A minibinder against the putative septation protein SpoVG

The surface of SpoVG that this binder covered was a stretch of β-strands and their connecting loops, with a helix along one side. It offered exposed aromatic rings and backbone groups amid lysines, arginines and an aspartate. The target came from Bacillota, and the binder was a helical protein of 91 residues. All structures and binding effects here were computed, and none should be taken as an experimental result.

Target sequence: MKITNVRINQLEGQGKVRALASVVFDGVLTVTDLRVVEGSKGLFVSMPSRRNKDGQFRDIVYPCTAEMRQAIQQAVLGAYDALSRSEVSAREEDQAEPGEAAAAVERELAGVGAGAASGG

Starting binder: GLAGVLSPEDQELLDMLKSNAKRLEKLVKEAEKDPKSVDPAYMMHVGFYLVGLYHAFGGSDLEMDDVANYTLADYKKLAKKMKAFLAKLAQ

Folding the sequences together gives this model.
Amino acid sequence: MKITNVRINQLEGQGKVRALASVVFDGVLTVTDLRVVEGSKGLFVSMPSRRNKDGQFRDIVYPCTAEMRQAIQQAVLGAYDALSRSEVSAREEDQAEPGEAAAAVERELAGVGAGAASGG
Amino acid sequence: GLAGVLSPEDQELLDMLKSNAKRLEKLVKEAEKDPKSVDPAYMMHVGFYLVGLYHAFGGSDLEMDDVANYTLADYKKLAKKMKAFLAKLAQ
């Protein structure tokens, strides 16, 4: 099973959650609401969770092996780092779409007008 | 400090830390009674997630990669550590 696309929607502000992410597996399954989280040991990726009626969170998708966890982390954090580097060096990257959990990669080239396709 | 001023996303992370700490404690107790009653892949996932959330709230003396090799005794220590850590955050 291969990760075939990652989308990053960076969050503004001073919080620990730096971005929302979505991951496409084999071009056929999209998982949304992953988070890029900053901590004392660097960035990590949290899996999507739902709050149950009793107020407790339960992850709804999670990797069953350390290898898959590492693959997801490397893909998401790699995409996050690339977007952050692009933001520093130049602005001809993608445009962010506000208010969406699975956001298109930011682009600056308005001439085409098409955002990166959302997962799915 | 300013726990009441956490962003909604950061407050969810704190709630996830609390929920997963309770979950690990229950999983350890279940595995102590009957190791076959607990899915080792799920326990490992909870362990990785707790260490990540611990780091998000300032903990620094655990390594996420170590979780891949945790024994039940290691998970028990992790559960106790998270309970103590949460008590300190509430101060």

In the starting model, the binder's first helix ran past the target's K16, V17, R35, R51 and F57. Its second helix lay across the target's F44, S46, D59 and Y62, while the following loop and the third helix reached the target's S40, K41 and R69. Each mutant was made from the best design so far, the baseline, and compared with it.

The binder was changed by D10->W/L62->W, and predicted binding was severely impaired. Binder D10 had rested against the target's G15 and K16 and hydrogen-bonded to the backbone of K16 and V17. Tryptophan kept only a contact with K16, and the binder's A56 and F57 lost their hold on that lysine. Position 62 merely grazed target K41 before and after. The lost backbone bonds were the more obvious suspect, although the two replacements were not separated.

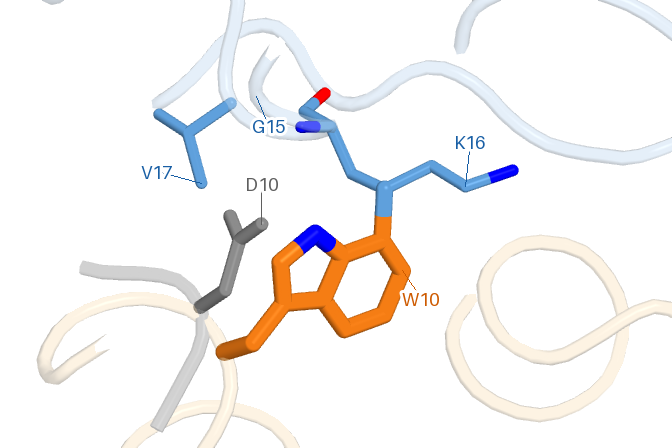
D10->W beside target G15, K16 and V17, with the old side chain in gray, the new one in orange and the target's residues in blue. These views use one predicted model apiece and draw its polar contacts as dashes; some don't hold up in repeat predictions, and the text doesn't count them.

For R23->K/F48->Y, the computed result was a large gain in binding, and this mutant became the baseline. Binder R23, in the first helix, had hydrogen-bonded to the backbone of target F57 while sitting near the like charge of target R58. Lysine kept the bond and formed a salt bridge with target D59, which binder Y42 now also engaged. In the second helix, Y48 stayed against target R69 but gave up the phenylalanine's contact with A66. Better charge pairing was a plausible contributor, but neither replacement could be credited alone.

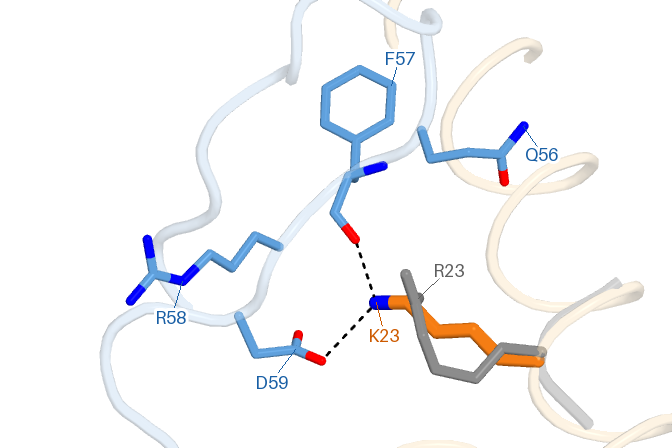
R23->K with target Q56, F57, R58 and D59.

Y48->E/G58->D was a predicted loss for binding. Glutamate added a salt bridge to the contact that tyrosine had made with target R69, while binder position 58 remained at the fringe of target S40. Binder Y49, however, lost its hydrogen bond to the backbone of target M47. The new ion pair may have been outweighed by that loss, or by the removal of a flexible loop glycine.

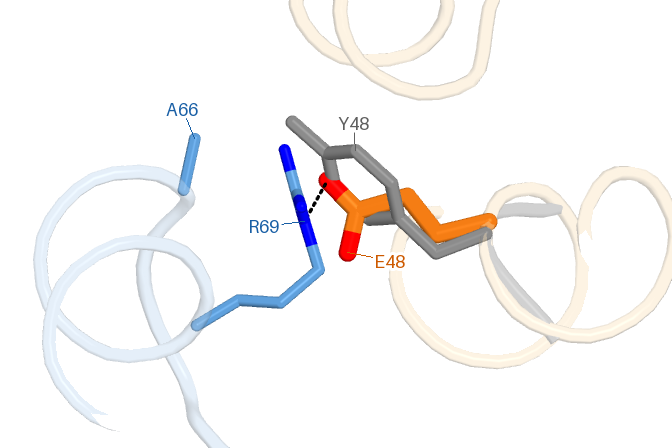
Y48->E with target A66 and R69.

The binder with K23->Q was modelled as a far weaker hit than the baseline. Glutamine made no lasting contact with the target, so both the salt bridge to D59 and the bond to the F57 backbone disappeared. Binder Y42 also lost its hydrogen bond to D59. This single replacement suggested that the site needed a long, positively charged side chain, for which a neutral amide was a poor substitute.

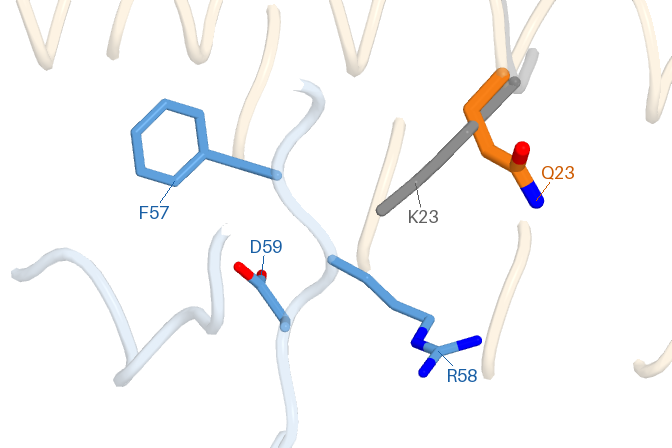
K23->Q with target F57, R58 and D59.

Changing the binder by G59->T sharply impaired predicted binding. This glycine, in the loop after the second helix, had hydrogen-bonded through its backbone to target S40, whereas threonine only brushed the serine. Glycine can adopt backbone angles that a β-branched residue resists, and the loop probably relied on that freedom to make the bond.

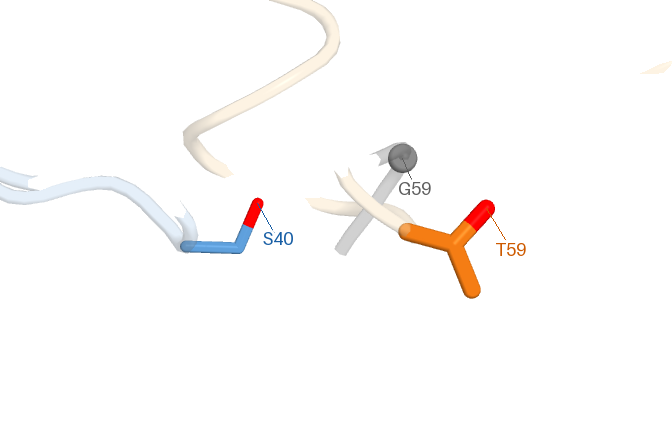
G59->T with target S40.

With Y49->E, the model showed a gain in binding, and the replacement was carried into the baseline. Glutamate preserved the tyrosine's hydrogen bonds to target S46 and the M47 backbone and added a salt bridge to target R69. That arginine gave up its pairing with binder D65 and gained a hydrogen bond from binder H45. The ring was apparently dispensable in this polar spot, where a carboxylate could serve the same partners and answer a positive charge as well.

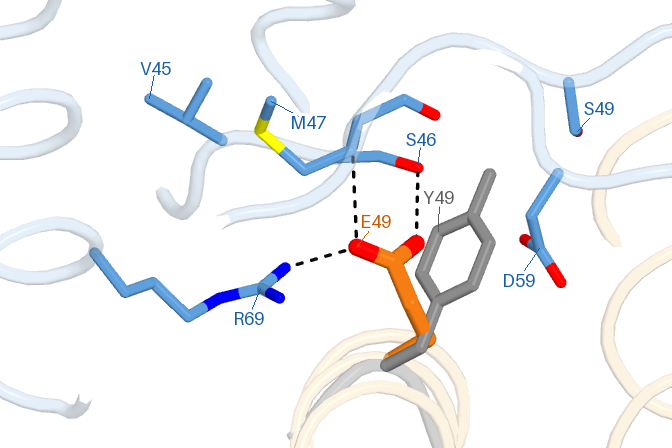
Y49->E with target V45, S46, M47, S49, D59 and R69.

Y48->D/L53->F was computed to be a loss for binding. Binder D48 formed a salt bridge with target R69, and F53 extended the leucine's contact with target F44 to include S46. Meanwhile R69 lost its links to binder E49 and H45, and binder E63 parted from target K41. An acid at 48 may simply have competed with E49 for the arginine, though the bulkier residue at 53 could also have been responsible.

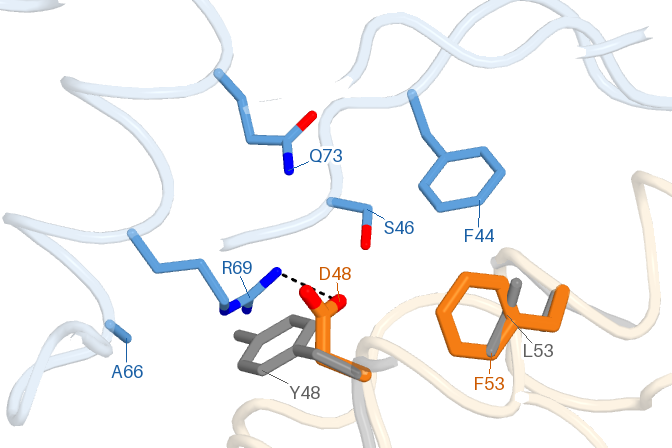
Y48->D/L53->F with target F44, S46, A66, R69 and Q73.

The binder with G52->W came out as a weaker predicted hit. Glycine, in the second helix, had hardly reached target F44, while tryptophan lay against V37, F44 and S46. In exchange, binder L13 lost target V37, binder M16 lost target R35, and binder E49 lost its hydrogen bond to S46. The indole seemed to crowd out useful neighbours, so filling the space brought no benefit.

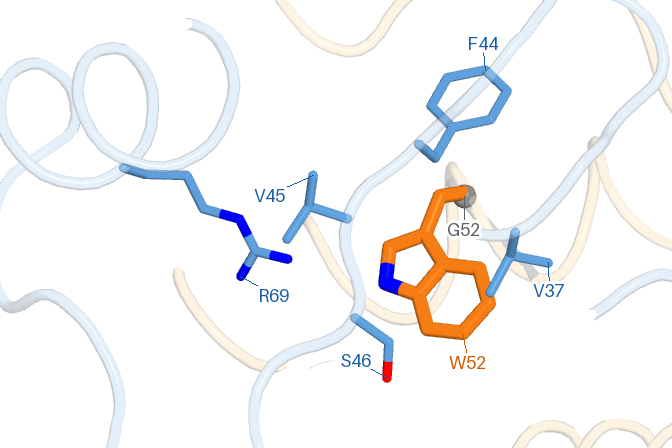
G52->W with target V37, F44, V45, S46 and R69.

The binder was changed by E12->A/A68->G, with no net effect on predicted binding. Alanine at 12 gave up a salt bridge to target R35 and most of the contact with target F57. Position 68, in the third helix, stayed only marginally in touch with target A66. The bridge apparently contributed little, as is common for ion pairs that compete with water.

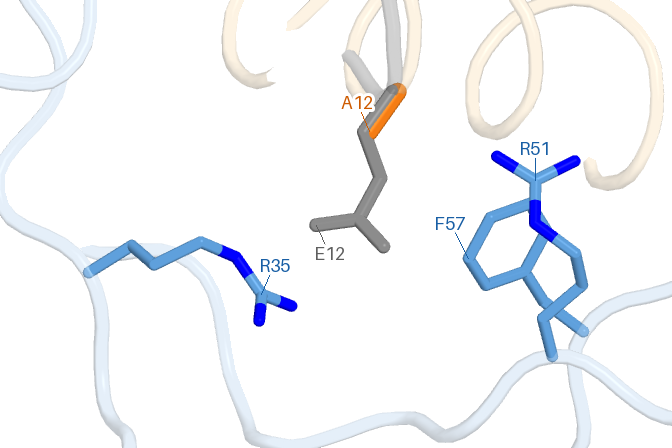
E12->A with target R35, R51 and F57.

For D10->N/E63->F, computed binding was on a par with the baseline. Asparagine kept the hydrogen bond to the backbone of target K16, though not the contact with G15. In the binder's loop, phenylalanine lay against target K41 in place of the glutamate's salt bridge. Set beside the tryptophan mutant, this suggested that a small hydrogen-bonding group mattered more at position 10 than a charge.

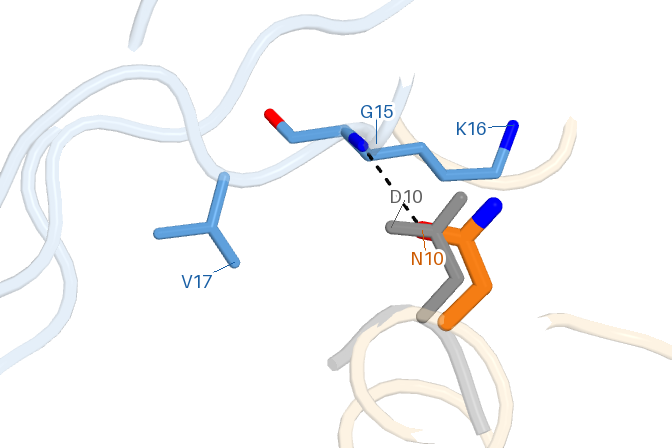
D10->N with target G15, K16 and V17.

M64->Y was binding-neutral in the prediction. From the third helix, tyrosine maintained the methionine's contact with target F44, reached Q73 and hydrogen-bonded to R69, while binder M16 lost touch with target R35. There was room for a ring here, but the added contacts produced no overall advantage.

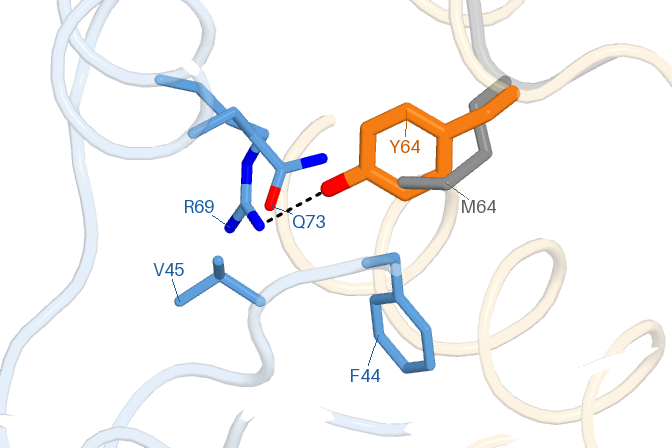
M64->Y with target F44, V45, R69 and Q73.

The binder with L62->F was modelled as a comparable hit to the baseline. Leucine had only skimmed target K41, and phenylalanine found no persistent partner, although binder S60 gained a backbone hydrogen bond to K41. This loop side chain seemed to lie largely outside the interface, which fitted position 10 being the greater problem in the double tryptophan mutant.

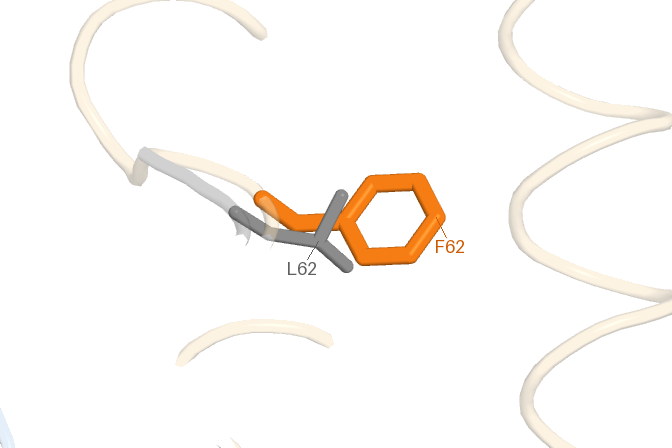
L62->F, with no target residue near enough to be drawn.

Introducing G58->P impaired predicted binding. The glycine itself had made only slight contact with target S40, but with proline there, binder G59 lost its backbone bond to S40, E63 its bridge to target K41, and M64 its contact with target F44. Proline restricts the backbone and probably redirected the whole loop. Both mutants that replaced this glycine had now fared worse.

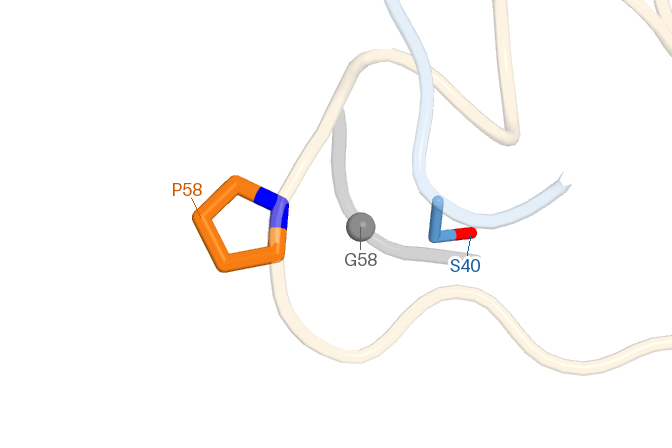
G58->P with target S40.

For L53->I/D65->S, the predicted result was parity with the baseline. Isoleucine sat against target F44 as leucine had, a conservative exchange of aliphatic groups. Binder D65 had already ceded target R69 and was only glancing off Q70, so little was at stake when serine failed to engage the target.

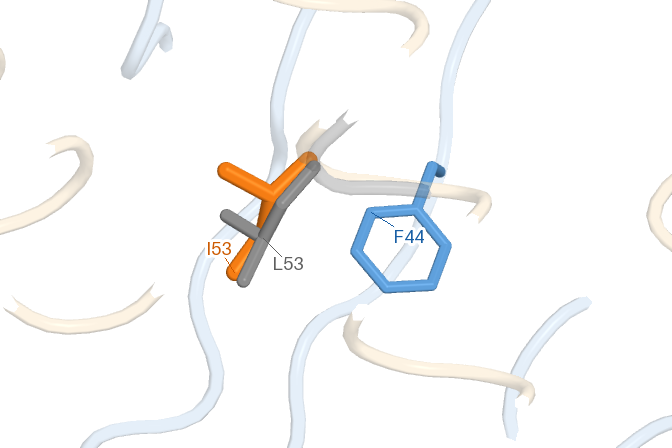
L53->I with target F44.

K23->R was neutral for computed binding. In this background, arginine made both the hydrogen bond to the target's F57 backbone and the salt bridge to D59, just as lysine did. Either long cation therefore seemed to serve. This also cautioned against attributing the gain from R23->K/F48->Y to lysine itself, since the tyrosine or the surrounding changes might have mattered.

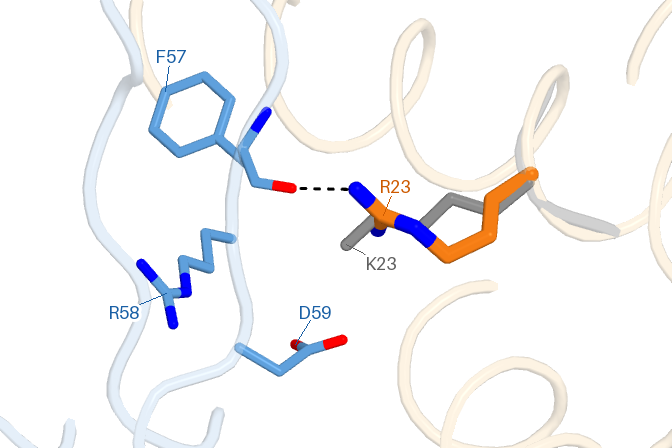
K23->R with target F57, R58 and D59, the old binder laid onto the new pose.

The binder with F57->Y/D65->Q was a comparable hit in the model. At the end of the binder's second helix, tyrosine lay against target K16 as phenylalanine had, presumably because either ring could cover the lysine's aliphatic stem. Glutamine at 65 made no stable contact, again suggesting that this position had become peripheral.

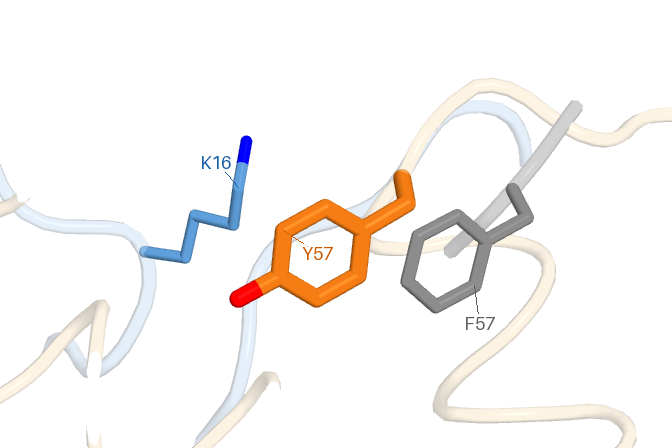
Binder F57->Y with target K16.

Changing the binder by L53->M had no net effect on predicted binding. Methionine only lightly touched target F44 and S46, where leucine had rested firmly on F44. A close fit at this position was apparently not essential, at least with another nonpolar side chain in place.

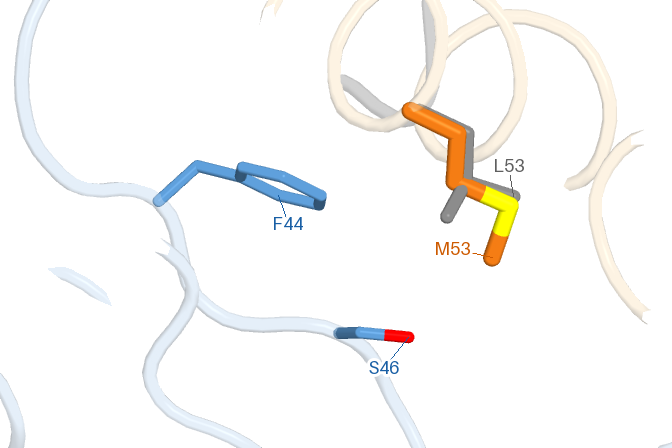
L53->M with target F44 and S46.

With E63->S, modelled binding matched the baseline. Serine lost the salt bridge to target K41, while binder L62 picked up a backbone hydrogen bond to that residue. Together with the phenylalanine result, this implied that the loop did not depend on a negative charge at 63.

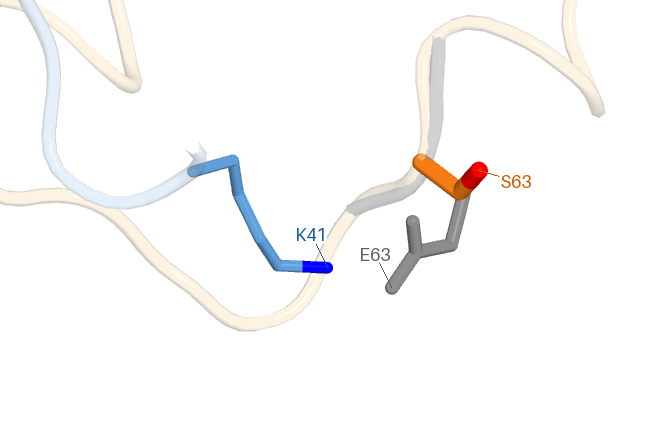
E63->S with target K41.

E9->Q/Y48->Q was predicted to be binding-neutral. Binder Q9 kept the contact with target V17 and Q48 kept that with target R69, although binder H45 no longer leaned on target D59. Position 48 thus did not seem to require a ring in this background. It accepted a neutral amide, whereas both mutants carrying an acid there had lost ground.

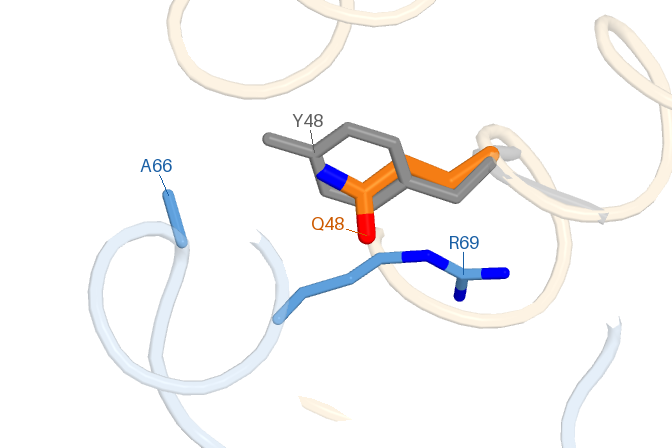
Y48->Q with target A66 and R69.

The best design overall was R23->K/F48->Y/Y49->E, which had a confidently modelled interface and was predicted to bind far better than the starting binder.

Final binder: GLAGVLSPEDQELLDMLKSNAKKLEKLVKEAEKDPKSVDPAYMMHVGYELVGLYHAFGGSDLEMDDVANYTLADYKKLAKKMKAFLAKLAQ

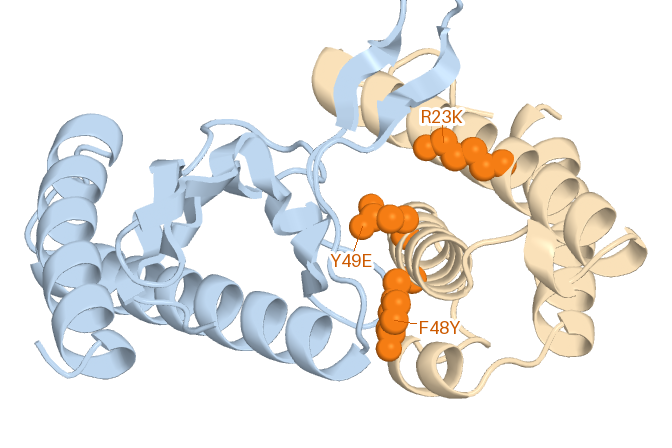
The whole final complex, with the target in pale blue, the binder in pale orange and the side chains that differ from the start as orange spheres.

For this target, the predictions favored a lysine or arginine at binder position 23, reaching the target's D59 and F57 backbone, and a glutamate at 49, linking the target's S46, M47 backbone and R69. They favored glycines at binder 58 and 59, where the loop met target S40, and a small side chain at 52. Aspartate or asparagine at 10 suited the backbone of target K16. Binder Y42 and H45 around target D59, and L13, D15, M16 and S19 along the first helix, also formed part of the interface but were never varied.

The models accepted leucine, isoleucine or methionine at binder 53 and methionine or tyrosine at 64, both beside target F44, along with either phenylalanine or tyrosine at 57. Positions 9, 12, 62, 63, 65 and 68 were forgiving. The predictions argued against removing the positive charge at 23, stiffening the glycine loop or adding bulk at 52, and, less certainly because they came in double mutants, against tryptophan at 10 or an acid at 48. New contacts tended to be of little value when they displaced those already holding the interface together.